Biochemist: The target is a nucleoside diphosphate kinase from core chlorophytes: MLASRQTQASAFTCNPVARRAAVRPALGMRPRARPTAAVSVRAEISYIMVKPDGVQRGLVGDIISRFERKGYKLTGLKLYQTPREVAEEHYKDLSAKPFYKDLVNYILSGPVVCMVWEGKGVVATARKMIGATNPLASEPGTIRGDFAIEVGRNVIHGSDSPENGEREAALWFKDGLVAWDQTMTPWLKE

The starting design is a 93-residue minibinder: MSDYDFSDAGSIEQAALLREHIDALERGDDEAAVRAARRVLRNMNYYFARFALSVAIYEVEDPGPRAVLERGIRVLDRVAKEVARERRERRGQ

Folding the sequences together gives this model.
Amino acid sequence: MLASRQTQASAFTCNPVARRAAVRPALGMRPRARPTAAVSVRAEISYIMVKPDGVQRGLVGDIISRFERKGYKLTGLKLYQTPREVAEEHYKDLSAKPFYKDLVNYILSGPVVCMVWEGKGVVATARKMIGATNPLASEPGTIRGDFAIEVGRNVIHGSDSPENGEREAALWFKDGLVAWDQTMTPWLKE
Amino acid sequence: MSDYDFSDAGSIEQAALLREHIDALERGDDEAAVRAARRVLRNMNYYFARFALSVAIYEVEDPGPRAVLERGIRVLDRVAKEVARERRERRGQ
């Protein structure tokens, strides 16, 4: 029995274990199975969200089609009325900015479509697709130019790094993603 | 333009509507500014428009243009309240 209960109780399933050197395979050879091999197949993911304005404008189908044409695999999809706490967590790094409350209110103002896409370079590719739709003003510092810069950011979200792709997918899809094998698609050759 | 993206159409037109609202305020044409605000509200989410103006206020360093944007938000908020009241009155008949 663990001494005071719980600390090595973290142990009660797991652990205890690191100190049990006696559990080596019998043959002295390395086991054939390598549990970590399954981990090595994990591909990069990005969290993609069509914001309320994009949903109202009927852009969801076009966005899904663009990711499929690039050969990416869909692992999460839902129409979702965002709870306030989820939006606040998603944007927490902006919480000190004066526009933070307006941003959160915008995300809460109507349903969004949450998606997770998987594949090589999906984070960078999604950012390019989103940025390509942003009508960047050639006249920086003007009111007109500044407004135009934010278009892609205001209609669709894409994760800015693979690390944030994982974090955001976990935040928005608390029940997890769908694991499935994409066996044949011509888009993977491009 | 439309060949390269999937959110193109909305952003260009929405930016133009916000510019029309702000341009009217810059020239002191309050009646045009109110008309432009109503066009904004017919063609884009109020919270989205307000957020876009709030970002612009944060990013603009010059006090003159910032003051115009701040007036733009106040006019938009006032018009939005009027539109919401009009909608409730139609529903409550």

How does it sit?

Structural biologist: Mainly on its third helix, which lies against the target's Phe99, Asp102, Tyr106 and Phe147. Its first helix reaches the target's Arg144, Phe147 and Val151. All structures and binding effects here are model predictions, and experiments might disagree.

Biochemist: Take the binder mutant Tyr47Leu + Phe48Ile + Ser54Ala. Both rings touch target Tyr106, and the serine hydrogen-bonds to target Asp102. Does it damage binding?

Structural biologist: It does; predicted binding suffers badly, and no reliable pose emerges. Removing two rings and a hydrogen bond together may strip too much from the central helix.

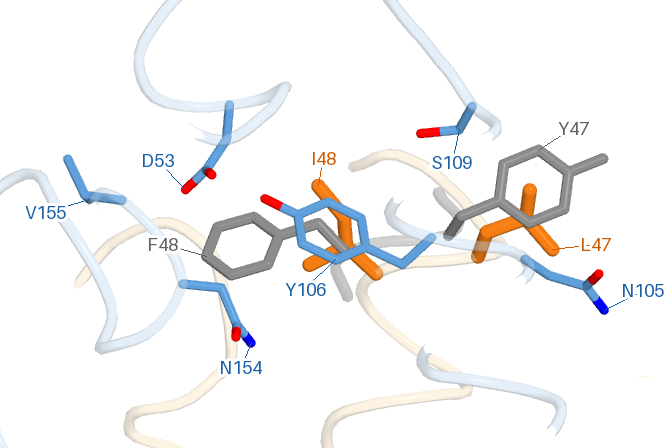
Phe48Ile and Tyr47Leu near target Asn105, Tyr106 and Asn154, with old side chains gray, new ones orange and target residues blue. Dashes in these pictures mark polar contacts in a single prediction; a bond that most other predictions lack is treated as absent in the text.

Biochemist: Binder Arg50 forms a salt bridge with target Asp102, and binder Ala56 lies against target Phe147. With Arg50Ala + Ala56Arg, is binding tightened or loosened?

Structural biologist: Greatly loosened, by the look of the prediction, with no convincing placement. Alanine cannot pair with aspartate, and a long, charged arginine probably fits poorly against the ring.

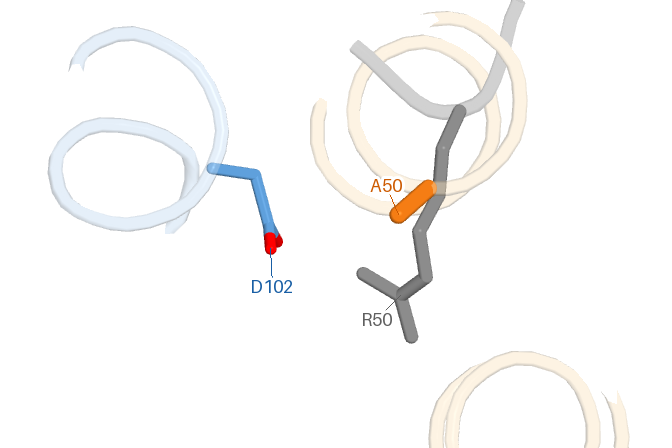
Arg50Ala beside target Asp102.

Biochemist: Does Gly10Pro + Asn45Leu + Phe51Pro reduce the hold? The glycine grazes target Arg57, the asparagine hydrogen-bonds to target Ser109, and the phenylalanine meets target Phe99, Asp102 and Leu103.

Structural biologist: Yes, the predicted hold is sharply reduced, and the pose is uncertain. Prolines could disrupt both helices, while a central ring and a hydrogen-bonding group also disappear.

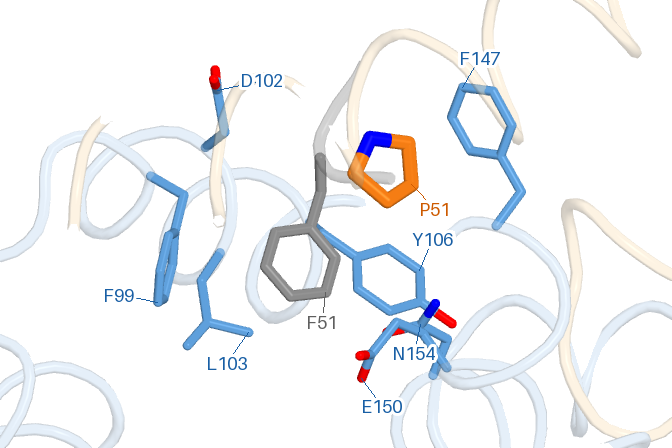
Phe51Pro, overlaid on the earlier pose, near target Phe99, Leu103 and Tyr106.

Biochemist: Binder Tyr47 rests on target Asn105, Tyr106 and Ser109, while binder Pro65 brushes target Ile143. Does Tyr47Pro + Pro65Val make a better or worse binder?

Structural biologist: A much better one, as predicted, and it becomes the working design. Pro47 keeps the contacts with Tyr106 and Ser109 but leaves Asn105; Val65 has no steady partner. Elsewhere, binder Phe6 gains a backbone hydrogen bond to target Met129, Ser11 bonds to target Arg57, and Ala15 meets target Ala148. Proline often suits the start of a helix and may help seat this one, though either mutation could be responsible.

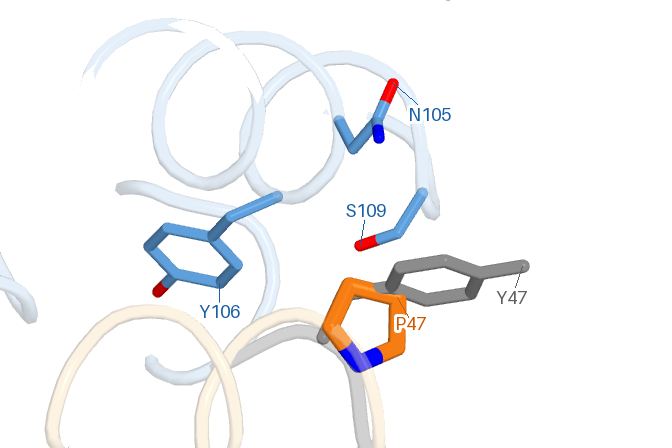
Tyr47Pro beside target Asn105, Tyr106 and Ser109.

Biochemist: Is Tyr4Phe + Pro47Phe + Val65Asn bad news? Besides changing that proline and valine, it replaces a tyrosine that skims target Arg66, Lys70, Lys128 and Met129.

Structural biologist: Yes, predicted binding falls. Phe4 packs against target Ile63, Arg66 and Met129, Phe47 regains target Asn105, and Asn65 reaches target Ile143. But binder Phe6 loses its backbone bond and its contact with target Arg66, which may outweigh those gains.

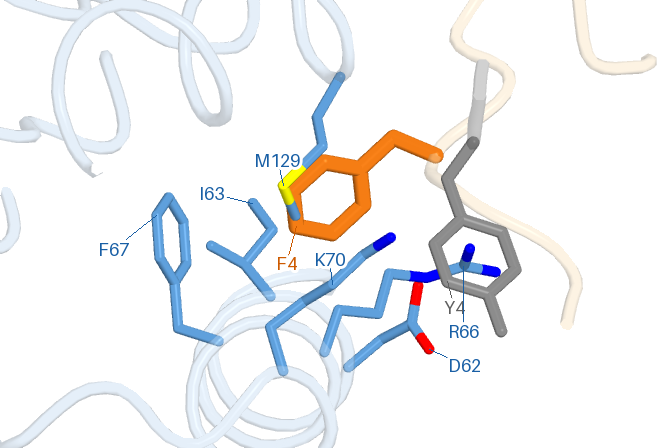
Tyr4Phe near target Ile63, Arg66 and Met129.

Biochemist: Binder Asp23 pairs with target Arg144, and Pro47 sits on target Tyr106 and Ser109. Does Asp23Arg + Pro47His damage binding?

Structural biologist: It does, severely, in the model. Arg23 finds no partner, His47 adds target Asn105, and the binder shifts, again undoing Phe6 contacts. Replacing a salt bridge with like charges is a plausible cause, as is losing the proline.

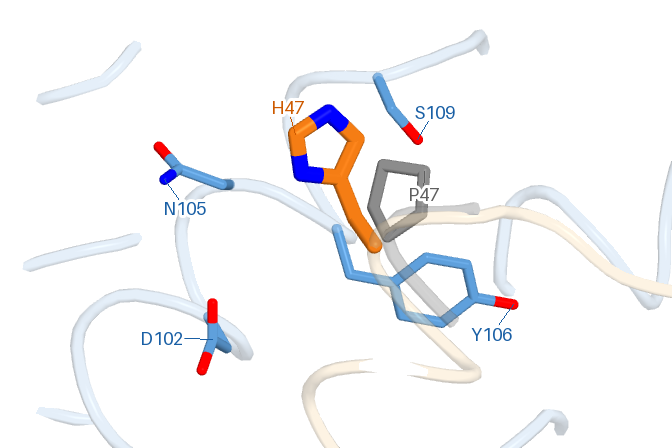
Pro47His beside target Asn105, Tyr106 and Ser109.

Biochemist: Binder Arg19 lies on target Arg144 and Phe147, hydrogen-bonding to the Arg144 backbone despite their like charges. Tyr4 makes only glancing contacts. Does Tyr4Asp + Arg19Tyr tighten or loosen binding?

Structural biologist: Seemingly neither, by prediction, so the working design stays. Asp4 forms a salt bridge with target Lys70. Tyr19 touches target Leu136, Arg144, Phe147 and Ile149, bonding to the Ile149 backbone. The pose shifts and binder Ala15 and Leu18 leave Phe147, so gains and losses may cancel.

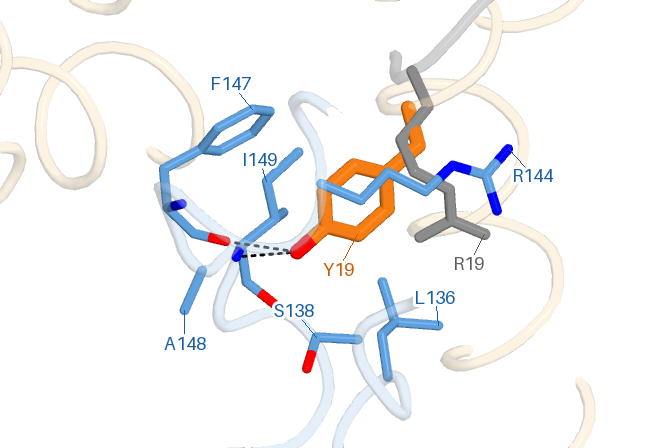
Arg19Tyr near target Leu136, Arg144, Phe147 and Ile149.

Biochemist: Binder Asn45 and Pro47 both meet target Ser109, the former through a hydrogen bond. Does Asn45Ser + Pro47Leu reduce the hold?

Structural biologist: Yes, the computed hold is far weaker. Ser45, perhaps too short, loses contact, and Leu47 trades target Tyr106 for Asn105. The binder shifts, giving its Asp8 a salt bridge to target Arg153 but costing Phe6 contacts. That loss has accompanied each replacement of Pro47, hinting that proline steadies the pose.

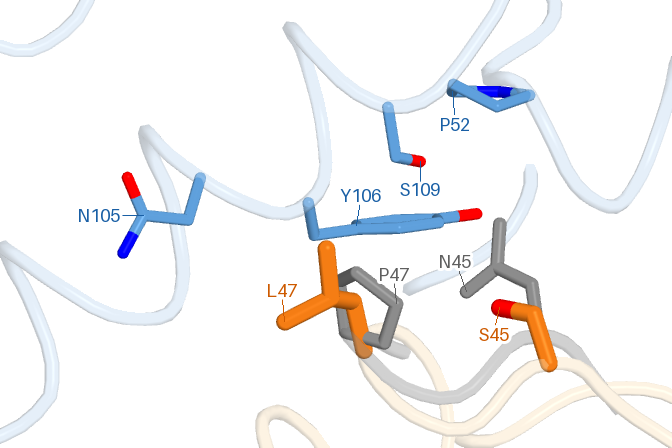
Pro47Leu and Asn45Ser near target Asn105, Tyr106 and Ser109.

Biochemist: Binder Asp8 and Ser11 both engage target Arg57, while Phe48 nestles among target Asp53, Tyr106, Val151 and Asn154. Is Asp8Leu + Ser11Asp + Phe48Ile better or worse?

Structural biologist: Much worse, according to the model. Asp11 takes over Asp8's salt bridge, Leu8 meets target Arg153 and Asn154, and Ile48 misses Val151. The pose shifts and Phe6 loses contacts. Isoleucine may fill this site less well than a flat ring.

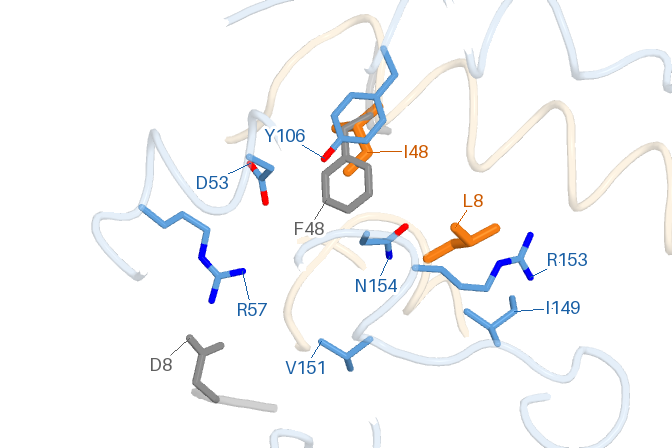
Phe48Ile and Asp8Leu near target Tyr106, Val151, Arg153 and Asn154.

Biochemist: Binder Arg19 bonds to the target's Arg144 backbone, and both it and Ala56 touch target Phe147. Is Arg19Glu + Ala56Gly bad news?

Structural biologist: Yes, very bad for predicted binding. Glu19 touches Arg144 but forms neither a salt bridge nor the backbone bond, and both positions leave Phe147. Covering that ring may matter more than matching charges, and glycine can also weaken a helix.

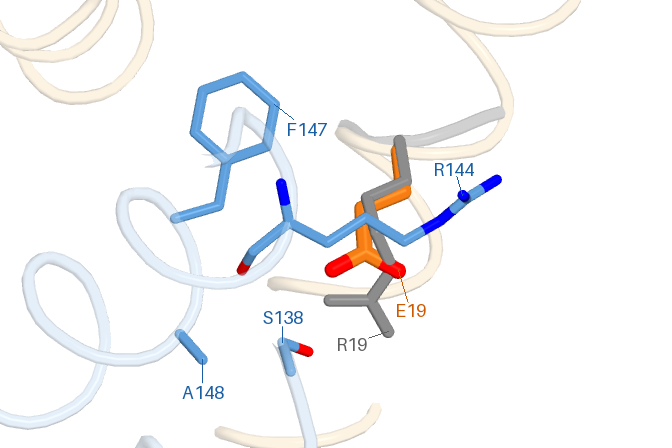
Arg19Glu near target Arg144 and Phe147.

Biochemist: Binder Ser7, Val60 and Asp77 make no steady target contacts. Does Ser7Glu + Val60Asn + Asp77Glu damage binding?

Structural biologist: It doesn't; predicted binding improves, and this mutant becomes the working design. Asn60 just grazes target Asp146, and neither glutamate finds a partner. Binder Tyr4 settles on target Met129 and Gln14 on target Val151, while Phe6 loses its backbone bond. The contacts don't clearly explain the gain.

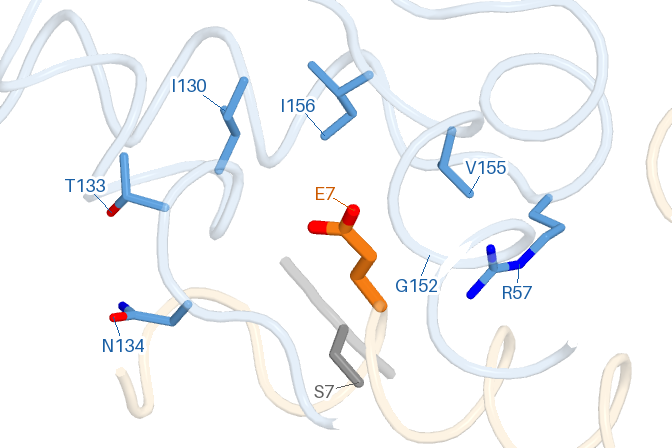
Ser7Glu with target Arg57, Thr133 and Asn134.

Biochemist: Binder Leu18 covers target Phe147, Glu26 brushes target Ile143, and Phe48 occupies its site by target Tyr106. With Leu18Thr + Glu26Met + Phe48Tyr, is binding tightened or loosened?

Structural biologist: Greatly loosened, the prediction suggests. Tyr48 keeps its neighbors and adds a hydrogen bond to the target's Val151 backbone, but Thr18 and Met26 have no steady contacts. Binder Gln14 and Arg19 also lose hydrogen bonds. One added bond probably cannot offset these losses.

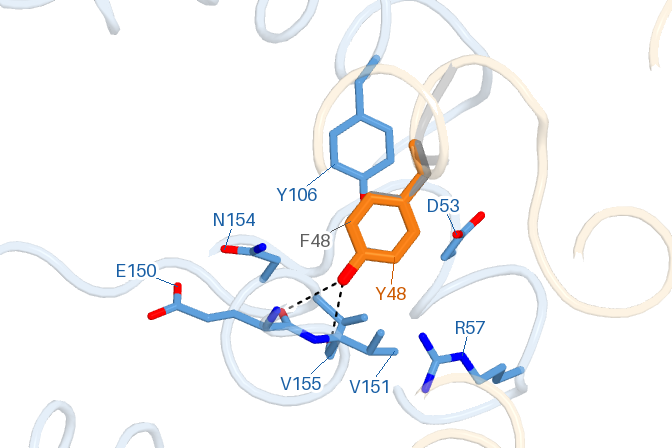
Phe48Tyr among target Asp53, Tyr106, Val151 and Asn154.

Biochemist: Binder Gln14 hydrogen-bonds to target Asp53 and touches Val151. Ser2 skims target Arg66, and Ala52 skims target Phe147 and Val151. Does Ser2Met + Gln14Asn + Ala52Val reduce the hold?

Structural biologist: Yes, the modelled hold is reduced. The binder adopts a different pose, with none of the new residues in steady contact. Asparagine may be too short to reach Asp53, or valine may crowd the interface.

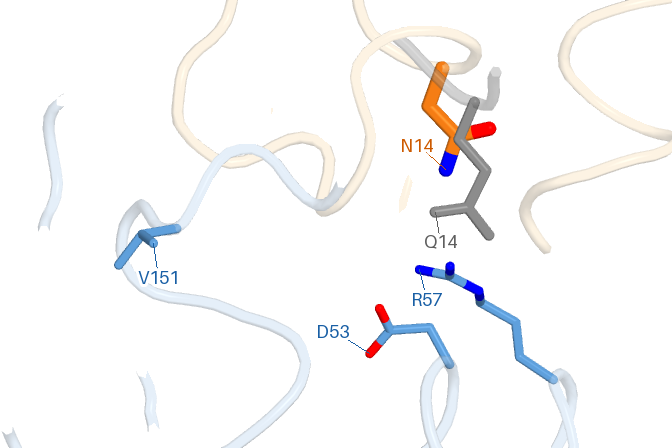
Gln14Asn near target Asp53, Arg57 and Val151.

Biochemist: Binder Glu59 is near the like-charged target residues Asp146 and Glu150, and Leu69 rests on target Phe147. Does Glu59Asp + Leu69His make a better or worse binder?

Structural biologist: A worse one, by prediction. Asp59 remains near Glu150 but not Asp146, and His69 still touches Phe147. The pose shifts, costing binder Tyr4 its Met129 contact and Arg19 its backbone bond. Polar histidine may suit that hydrophobic patch less than leucine.

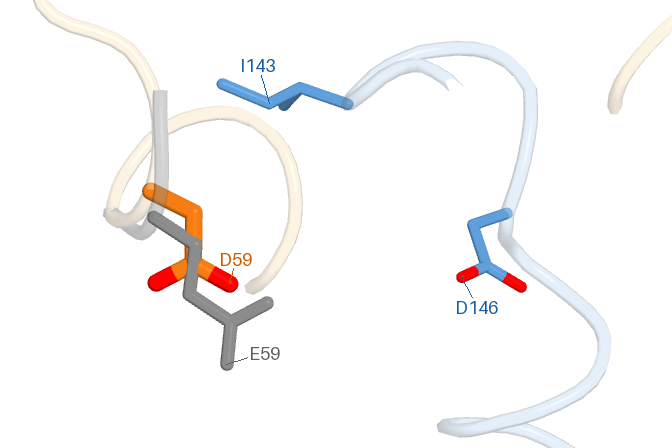
Glu59Asp near target Ile143 and Asp146.

Biochemist: Is Arg19Tyr + Phe48Arg + Ala56Met bad news? The old Arg19 and Ala56 flank target Phe147, and Phe48 lies by target Tyr106 and Val151.

Structural biologist: Yes, predicted binding drops steeply, and the pose is different. Tyr19 meets target Asn134, Met56 meets target Val151, and Arg48 pairs with target Glu150 but nears Arg153. Since Tyr19 was tolerated in another mutant, charge at 48 or bulk at 56 seems the likelier cause.

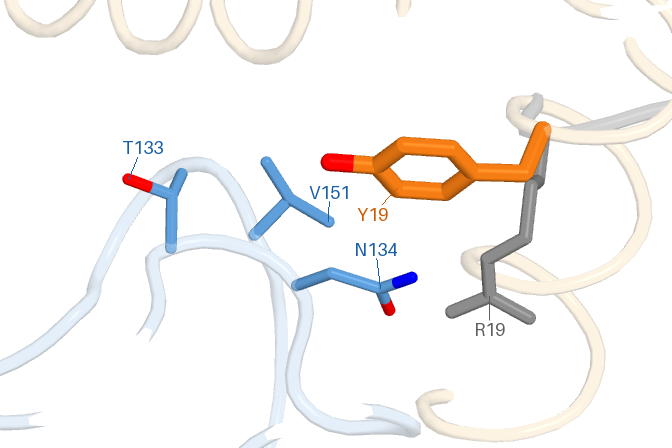
Arg19Tyr near target Thr133, Asn134 and Val151, with the old binder overlaid on the new pose.

Biochemist: Which design is best overall?

Structural biologist: The one carrying Ser7Glu + Tyr47Pro + Val60Asn + Pro65Val + Asp77Glu. It is predicted to bind far better than the start, with a confidently modelled interface: MSDYDFEDAGSIEQAALLREHIDALERGDDEAAVRAARRVLRNMNYPFARFALSVAIYENEDPGVRAVLERGIRVLERVAKEVARERRERRGQ

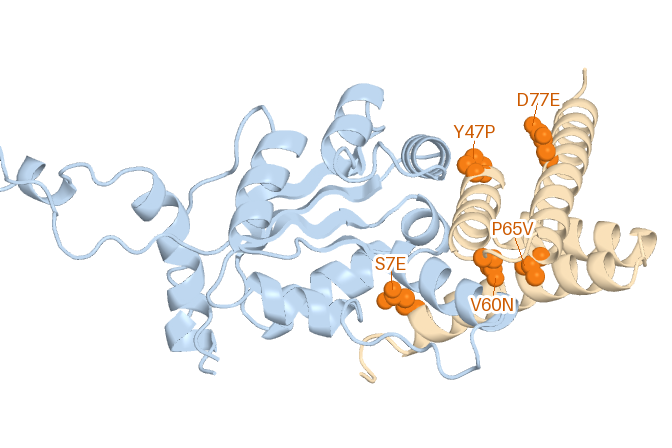
The final complex, with the target pale blue, the binder pale orange and changed side chains as orange spheres.

Biochemist: So what does this target want from a binder?

Structural biologist: The predictions favor two hydrophobic anchors, though mutations always came in groups, so individual roles are inferred. One is binder Phe48 and Phe51 against target Tyr106, extended by Phe51, Val55 and Tyr58 around target Phe99. The other is a cover over target Phe147, made of binder Leu18, Ile22, Leu53 and Leu69, with small alanines at 15 and 56.

Around these, they favor a compact proline at binder position 47 and polar side chains that reach their partners: binder Arg50 and Ser54 to target Asp102, Asn45 to target Ser109, Gln14 to target Asp53, and Asp23 and Arg19 to target Arg144. Tyrosine may also serve at 19.

They argue against replacing Phe48, putting glycine or bulky residues at 56, placing proline at 51, making the Phe147 cover more polar, or reversing the charge at 23. New contacts seem worth little when they displace the established ones.